# Antibody edits against a helix-turn-helix transcriptional regulator

Target, a helix-turn-helix transcriptional regulator from Alphaproteobacteria: MELTQELCKAARGLKQWSVKELAEASGLSVDTLRSFESGRTKRLSVGNQNAAVTAFEAAGIEFIPENGGGAGVRFSERGVDGQ

Starting antibody Fv: VH: EVQLQQSGTVLARPGASVKMSCEASGYTFTNHNMHWLKKRPGQGLEWIGTIDPFVGWTSYNQRFKGKAKLTAVTSTSTAYMELSSLTNEDSAVYYCTRASLISDGEYVTDYWGQGTTLTVSS VL: DIQMTQTTSSLSASLGDRVTISCRASQDIDDLLTWYQQKPDGTVKLLIYYTSNLQSGVPSRFSGSGSGTDYSLTISNLEQEDVANYFCQQDYSLPDTFGGGTKLEIK

Structure prediction before any mutation:
Amino acid sequence: MELTQELCKAARGLKQWSVKELAEASGLSVDTLRSFESGRTKRLSVGNQNAAVTAFEAAGIEFIPENGGGAGVRFSERGVDGQ
Amino acid sequence: EVQLQQSGTVLARPGASVKMSCEASGYTFTNHNMHWLKKRPGQGLEWIGTIDPFVGWTSYNQRFKGKAKLTAVTSTSTAYMELSSLTNEDSAVYYCTRASLISDGEYVTDYWGQGTTLTVSS
Amino acid sequence: DIQMTQTTSSLSASLGDRVTISCRASQDIDDLLTWYQQKPDGTVKLLIYYTSNLQSGVPSRFSGSGSGTDYSLTISNLEQEDVANYFCQQDYSLPDTFGGGTKLEIK
């Protein structure tokens, strides 16, 4: 599954993470992530995509690949108190 | 109106632990991460850590790992910070603050609690 | 950690004056610079985020500028209510770090 700019922003939104928090969790530089999310860099390398996805998954986010529907992101655990 | 009401002044002895509170009102508690900050006289503010009250995720400044523990109770809209193994260096004013989304995934600190003074003396 | 430095710890000016408060980062922070106002009663308000964006409700006599490592807060037409401590924060990377503050008095 490819981590797109849109999926990355959506996953950060679910976590309420700023870019600097994703950078800390993933080990990627802030500049790399801001370049990617702004569109200055079209794609993260496969290694950088894996680092970001791993950080999100460790934080309770699940990525859903295209499989009859479009790719998506959700909480991996059921959040019963979404307040 | 948004308010962050912090617990009162604490006097403690070296080696003890203390737990201070930050009660939020005027907004949906789980929609905003909360930061904790330390202010010592003559020094700038230090970031201690951040808690996501929705899922309980925390991030700590390396300098405070093992010293501070952040928790939150959604039913009372209250965040807590516990400081352990107190020393004179822990004497400070501690603030809780609210993070708010401003644009495209960026956040600012828009509201501050009034501060809790901790004095550690032998 | 990124060091934030405000070399002027206190500043005295007259009503109606224009003052500039400086903040320097130890590295480029890509305009991710925030200014806060702490009133004498201890209350803290967000003034400016992202170098130059004024927070809602903040008077237009406050403005921010800068880039790279050097940032400034400018207050024009000083009013008595502007008596406060002003401090900066970088939002570029964790850990969050803050300037030591500049206390403004009016005389």

The site centered on the target's Q16–S18 loop and the helical residues around it, from R12 to R34, with F75 contributed by a strand. Numbering is sequential along each chain. Antibody residues are marked heavy or light, and unmarked residues belong to the target.

At the start, heavy T30, H32 and N33 hydrogen-bonded with Q16, while heavy F54, W57 and Y107 rested against F75 and the loop. Light D91 and D96 formed salt bridges with K20, and heavy E106 paired with R34. All structures and binding outcomes here were predicted by models, and none was measured in an experiment.

## Light CDR3 and heavy CDR2

The mutant heavy N31→D + light Y92→P ranked lower than the starting design. Heavy N31 had only grazed Q16, but light Y92 had lain against V30 and hydrogen-bonded to R34 through its backbone. The mutant could not be placed reliably on the target. Proline removes the ring and constrains the backbone, a plausible cost, although the edits were not separated.

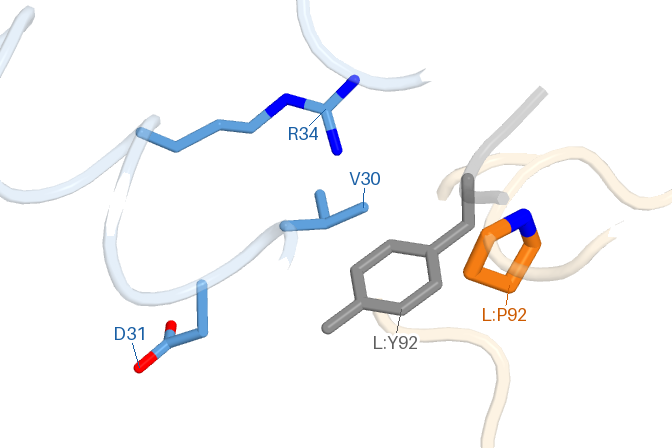
Light Y92→P, laid onto the earlier design's pose near V30, D31 and R34, with the old side chain gray, the new one orange and target residues blue. Only one of the repeated predictions is pictured each time, with dashes for its possible hydrogen bonds; some don't hold up in repeat predictions, and the text doesn't count them.

Heavy D52→N ranked higher and became the working design. Both side chains made only glancing contact with K15 and Q16, so the changes lay nearby. Heavy V55 reached F75, and heavy W57 gained contact with E21 and a hydrogen bond to the K15 backbone, while some contacts with Q16 and R12 lapsed. Removing the charge may have let heavy CDR2 settle differently.

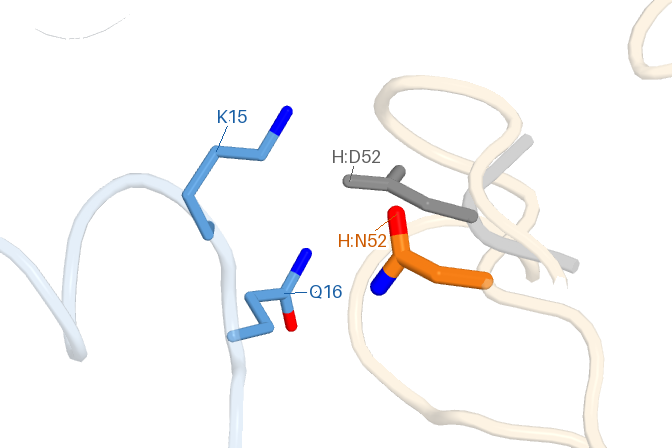
Heavy D52→N beside target K15 and Q16.

With light L94→Y, predicted affinity was lower. Leucine had lain against K20 and E24, whereas tyrosine kept K20 and hydrogen-bonded to E21 instead. The heavy V55 contact with F75 and the heavy W57 bond to K15 disappeared, suggesting that the larger ring made its new bond at the expense of the fit elsewhere.

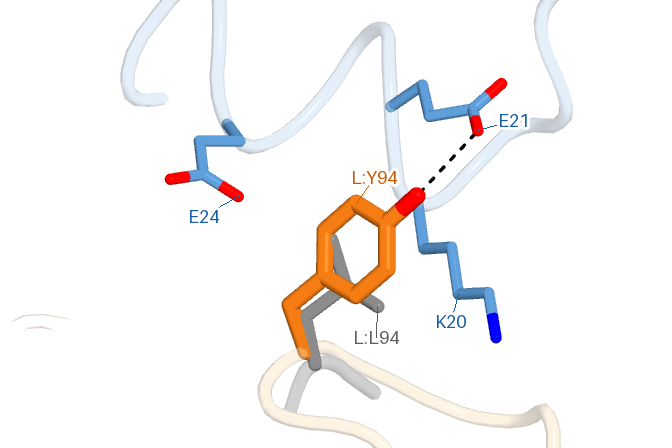
Light L94→Y with target K20, E21 and E24.

## Heavy CDR3 and the light contacts with K20 and R34

The calculation strongly disfavored heavy N52→D + heavy D104→E, and it found no dependable binding arrangement. Heavy D104 had formed salt bridges with K9 and R12 while sitting near the acidic E37. Glutamate keeps the charge but carries it farther out, which may have upset that balance. The mutant also undid the earlier gain at heavy 52, so the loss could not be assigned to glutamate alone.

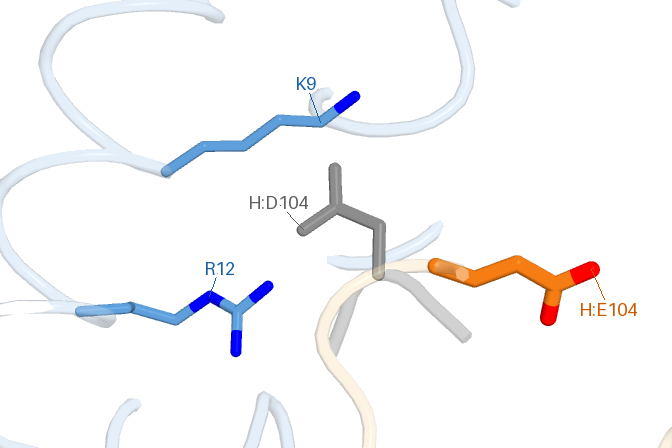
Heavy D104→E near target K9 and R12.

Light Y92→L ranked lower. Leucine preserved the backbone hydrogen bond to R34 but gave up tyrosine's contact with V30 and its hydrogen bond to D31. New heavy-chain contacts with R12 and V19 did not compensate. Hydrophobic character alone therefore seemed insufficient at this position.

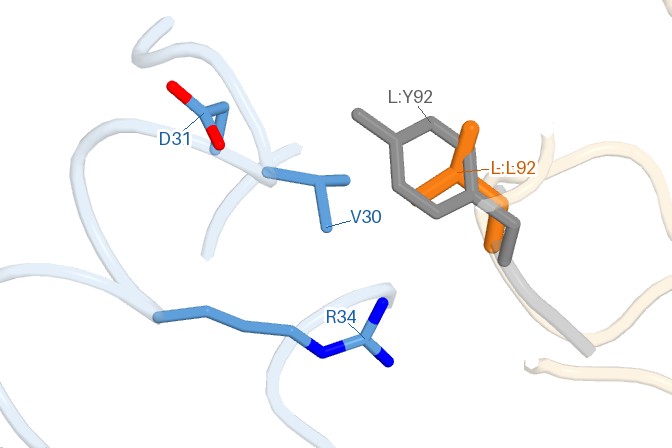
Light Y92→L with target V30, D31 and R34.

Predicted affinity also fell with heavy N52→D + heavy Y107→S. The restored aspartate formed a salt bridge with K15, while serine only brushed S18 and K20 where tyrosine had rested against S18. The antibody shifted, bringing heavy L101 onto Q16 and S18 and breaking the heavy V55 contact with F75 and the heavy W57 bond to K15. Either edit could have been responsible, and the added salt bridge did not offset the cost.

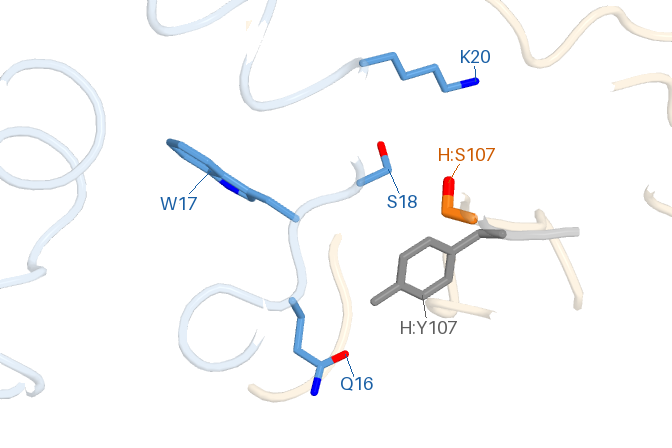
Heavy Y107→S beside target Q16, W17, S18 and K20.

Light D91→V ranked far lower. Aspartate had held K20 through a salt bridge and a backbone hydrogen bond, and without it the model could not settle on a complex. Valine offers nothing to a lysine's positive charge, so this single edit pointed to the charge pair as an anchor.

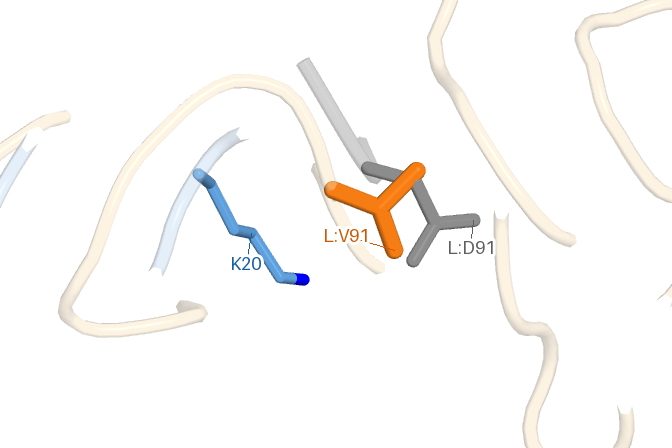
Light D91→V at target K20.

## Around Q16 and R34

Heavy N52→S + light L32→Y was favored by the calculation, and both edits entered the working design. Serine hydrogen-bonded to Q16, which asparagine had merely skimmed. Tyrosine turned leucine's marginal contact with R34 into close packing and a hydrogen bond, as suits a polar aromatic ring beside arginine. Heavy F54 also reached V80, and the heavy G105 backbone regained its bond to R12. The pair gained despite losing contacts with F75 and E24 and bringing light D30 near the similarly charged D31, but each edit's share was unknown.

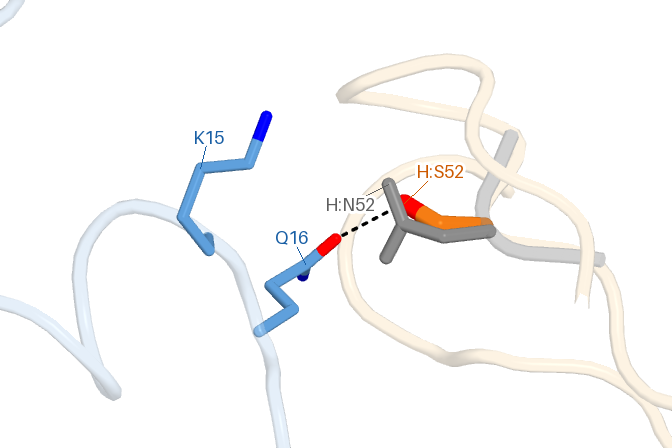
Heavy N52→S beside target K15 and Q16.

For heavy G105→Q + heavy Y107→T, predicted affinity was far lower. Glycine had bonded to R12 through its backbone, and tyrosine had covered Q16, W17 and S18. No trustworthy placement emerged for the mutant. Glutamine may have crowded a turn that relied on glycine's flexibility, or threonine may have been too small to cover the target loop.

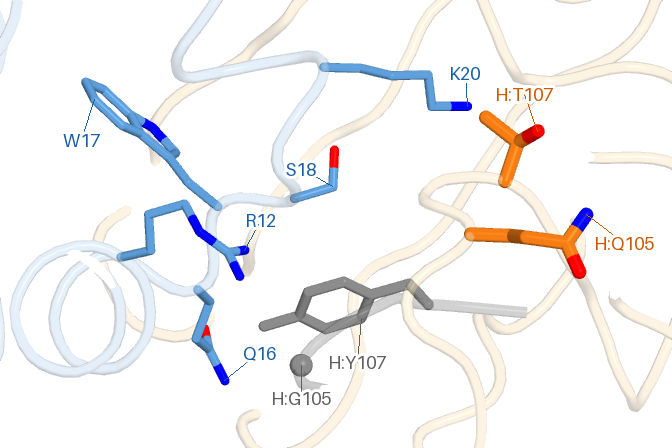
Heavy Y107→T and heavy G105→Q, laid onto the earlier design's pose near target R12, Q16, W17, S18 and K20.

Heavy V55→A + light S93→E ranked higher, and the pair was carried forward as the working design. Alanine still touched K15, and glutamate touched V30 as serine had. The only new contact was between heavy E106 and V19. These small differences did not explain the gain or show which edit supplied it.

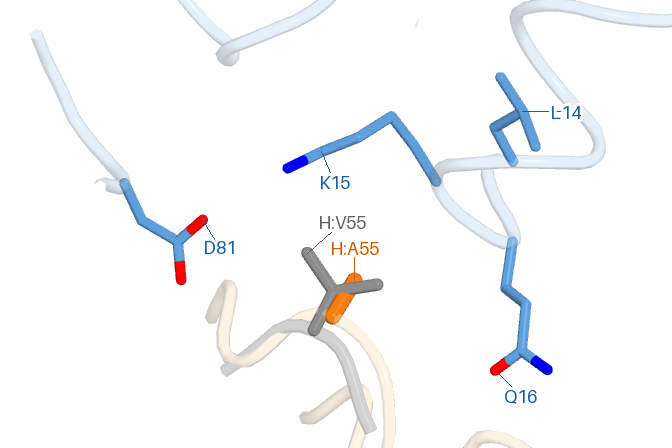
Heavy V55→A among target L14, K15, Q16 and D81.

The calculation disfavored heavy A55→S + light Y32→L. Serine drew back from K15, and leucine stayed against R34 without tyrosine's hydrogen bond. Heavy S52 and F54 lost their hold on Q16, and heavy W57 lost its bond to K15, although light L94 gained contact with E21 and E24. The result was consistent with a benefit from light Y32, without isolating it.

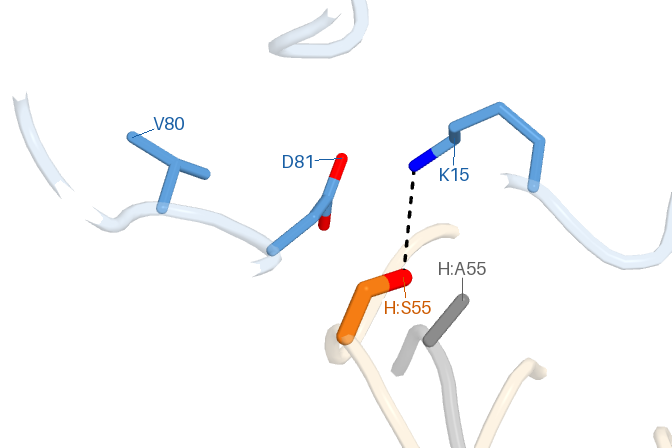
Heavy A55→S near target K15, V80 and D81.

Heavy S52→T + heavy A55→Y ranked far lower. Threonine failed to keep serine's hydrogen bond to Q16, and tyrosine lay against F75 where alanine had met K15. Heavy F54 lost both Q16 and F75, and the heavy W57 bond to K15 broke. The added bulk appeared to displace contacts that heavy CDR2 already made.

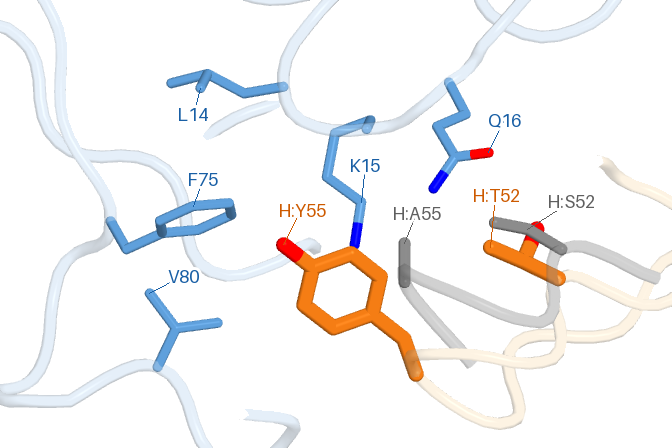
Heavy A55→Y and heavy S52→T with target L14, K15, Q16, F75 and V80.

## Heavy CDR1 and the contacts near V30, R12 and K20

Heavy N31→S left predicted affinity about the same, and the working design kept asparagine. A faint contact with Q16 became a backbone hydrogen bond. That bond brought no evident benefit, perhaps because Q16 already had partners in the neighboring heavy residues.

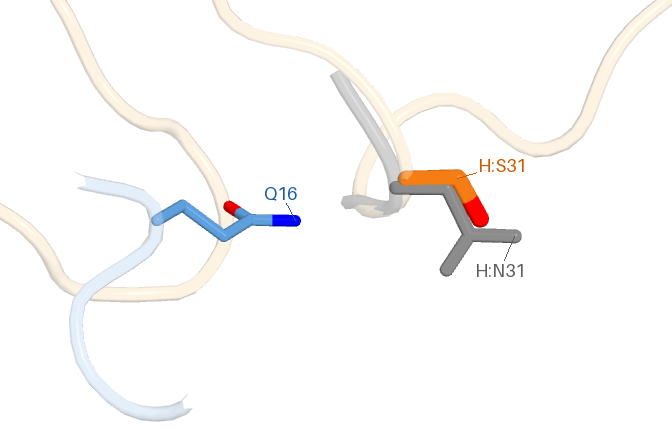
Heavy N31→S beside target Q16.

Light Y92→Q ranked lower. Glutamine kept the hydrogen bond to D31 and the backbone bond to R34, and added a side-chain bond to R34. However, the ring's packing against V30 and D31 vanished, along with the contacts of light E93 with V30 and heavy E106 with V19. Taken with the leucine mutant, this suggested that the position benefited from tyrosine's combination of a broad surface and a polar tip.

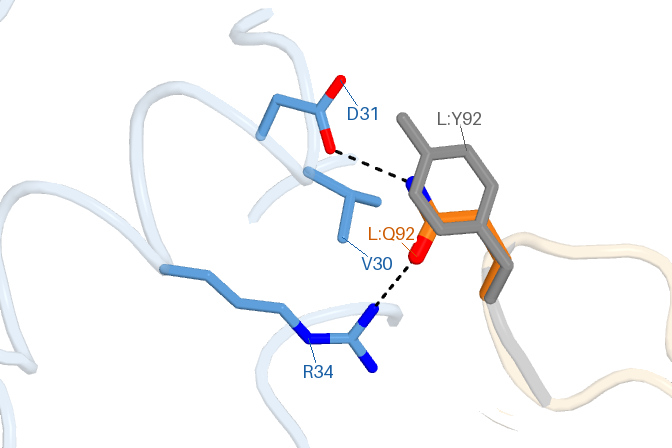
Light Y92→Q with target V30, D31 and R34.

Predicted affinity dropped sharply with heavy A55→P + heavy G105→T. Proline kept no consistent contact with the target, and threonine touched K9 in place of glycine's backbone bond to R12. Heavy S52 lost its bond to Q16, and heavy F54 left Q16 and F75. Both edits restrict backbone shape, so either loop could have been distorted.

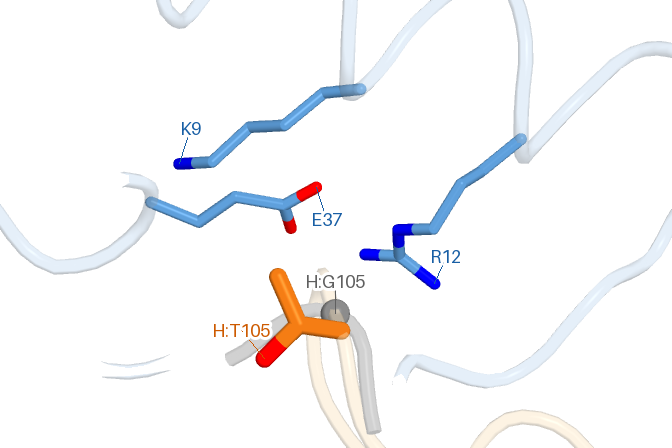
Heavy G105→T near target K9, R12 and E37.

Light E93→V + light D96→I was strongly disfavored by the calculation. Valine maintained the contact with V30, but isoleucine lost aspartate's salt bridge to K20 and found no stable partner. Heavy CDR3 rearranged, with heavy E106 pairing with K20 and heavy G105 bonding to V19 instead of R12. Loss of the light D96 charge was the likelier cause, though it was not tested alone.

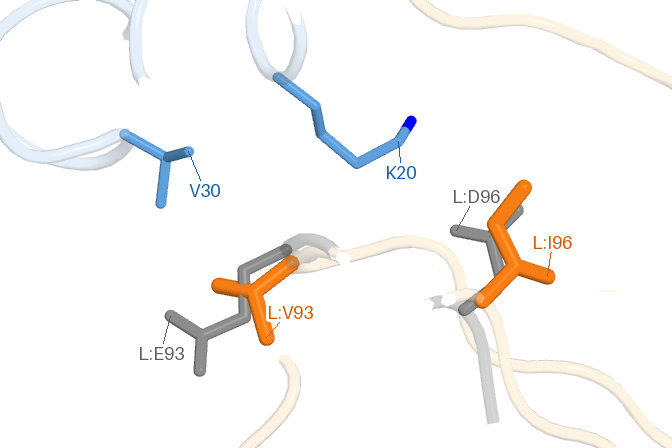
Light E93→V and light D96→I with target K20 and V30.

Heavy S52→G + light L94→V ranked far lower. Glycine had no hydroxyl for Q16 and no longer engaged the target. Valine kept leucine's contact with K20 and added E24, while light Y92 lost its bond to D31. The missing hydrogen bonds offered a possible reason, but the contacts did not clearly account for so large a fall.

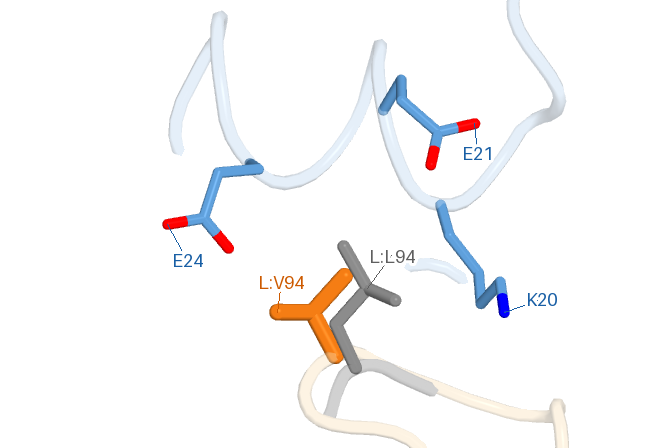
Light L94→V beside target K20, E21 and E24.

With heavy F54→T + light D96→Q, predicted affinity was far lower, and the complex could not be modelled with confidence. Phenylalanine had spanned Q16 and F75, and aspartate had paired with K20. Threonine lacks the ring and glutamine lacks the charge, so the mutant probably weakened separate parts of the interface at once.

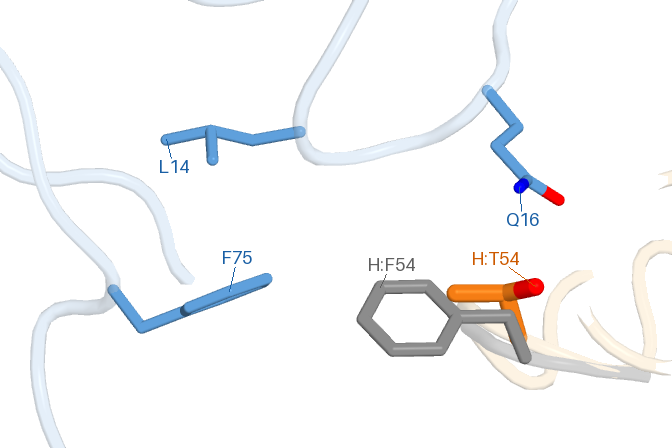
Heavy F54→T, laid onto the earlier design's pose near target L14, Q16 and F75.

## The whole interface

The best design carried heavy D52→S + heavy V55→A + light L32→Y + light S93→E. It ranked far higher than the start, and its interface was predicted with moderate confidence.

Final antibody Fv: VH: EVQLQQSGTVLARPGASVKMSCEASGYTFTNHNMHWLKKRPGQGLEWIGTISPFAGWTSYNQRFKGKAKLTAVTSTSTAYMELSSLTNEDSAVYYCTRASLISDGEYVTDYWGQGTTLTVSS VL: DIQMTQTTSSLSASLGDRVTISCRASQDIDDYLTWYQQKPDGTVKLLIYYTSNLQSGVPSRFSGSGSGTDYSLTISNLEQEDVANYFCQQDYELPDTFGGGTKLEIK

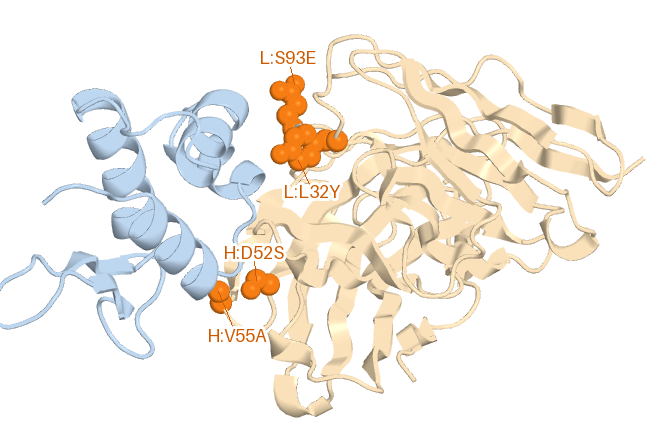
The whole final complex, with the target pale blue, the antibody pale orange and side chains that differ from the start as orange spheres.

## What this target wants from a binder

The predictions favored acidic partners for K20, at light D91 and D96. The evidence was most direct for light D91, since light D96 was only changed alongside other edits. Around V30, D31 and R34, they favored tyrosine at light 92, where neither leucine nor glutamine matched it. The best design also surrounded R34 with light Y32 and the acidic heavy E106. Light 94 did better as leucine than as the larger tyrosine.

Around K15 and Q16, the favored arrangement was compact, with a small, neutral hydrogen-bonding serine at heavy 52 and alanine at heavy 55. Aromatic heavy F54, W57 and Y107 covered F75 and the target loop, and heavy G105 offered its backbone to R12. These preferences came largely from paired edits or retained contacts, so they were less certain individually.

The calculations argued against removing the acids at K20, shrinking the aromatic side chains, crowding heavy 52 and 55, or replacing heavy G105. They also cautioned against valuing a new hydrogen bond or salt bridge by itself, because mutants that gained one while losing established packing repeatedly ranked lower.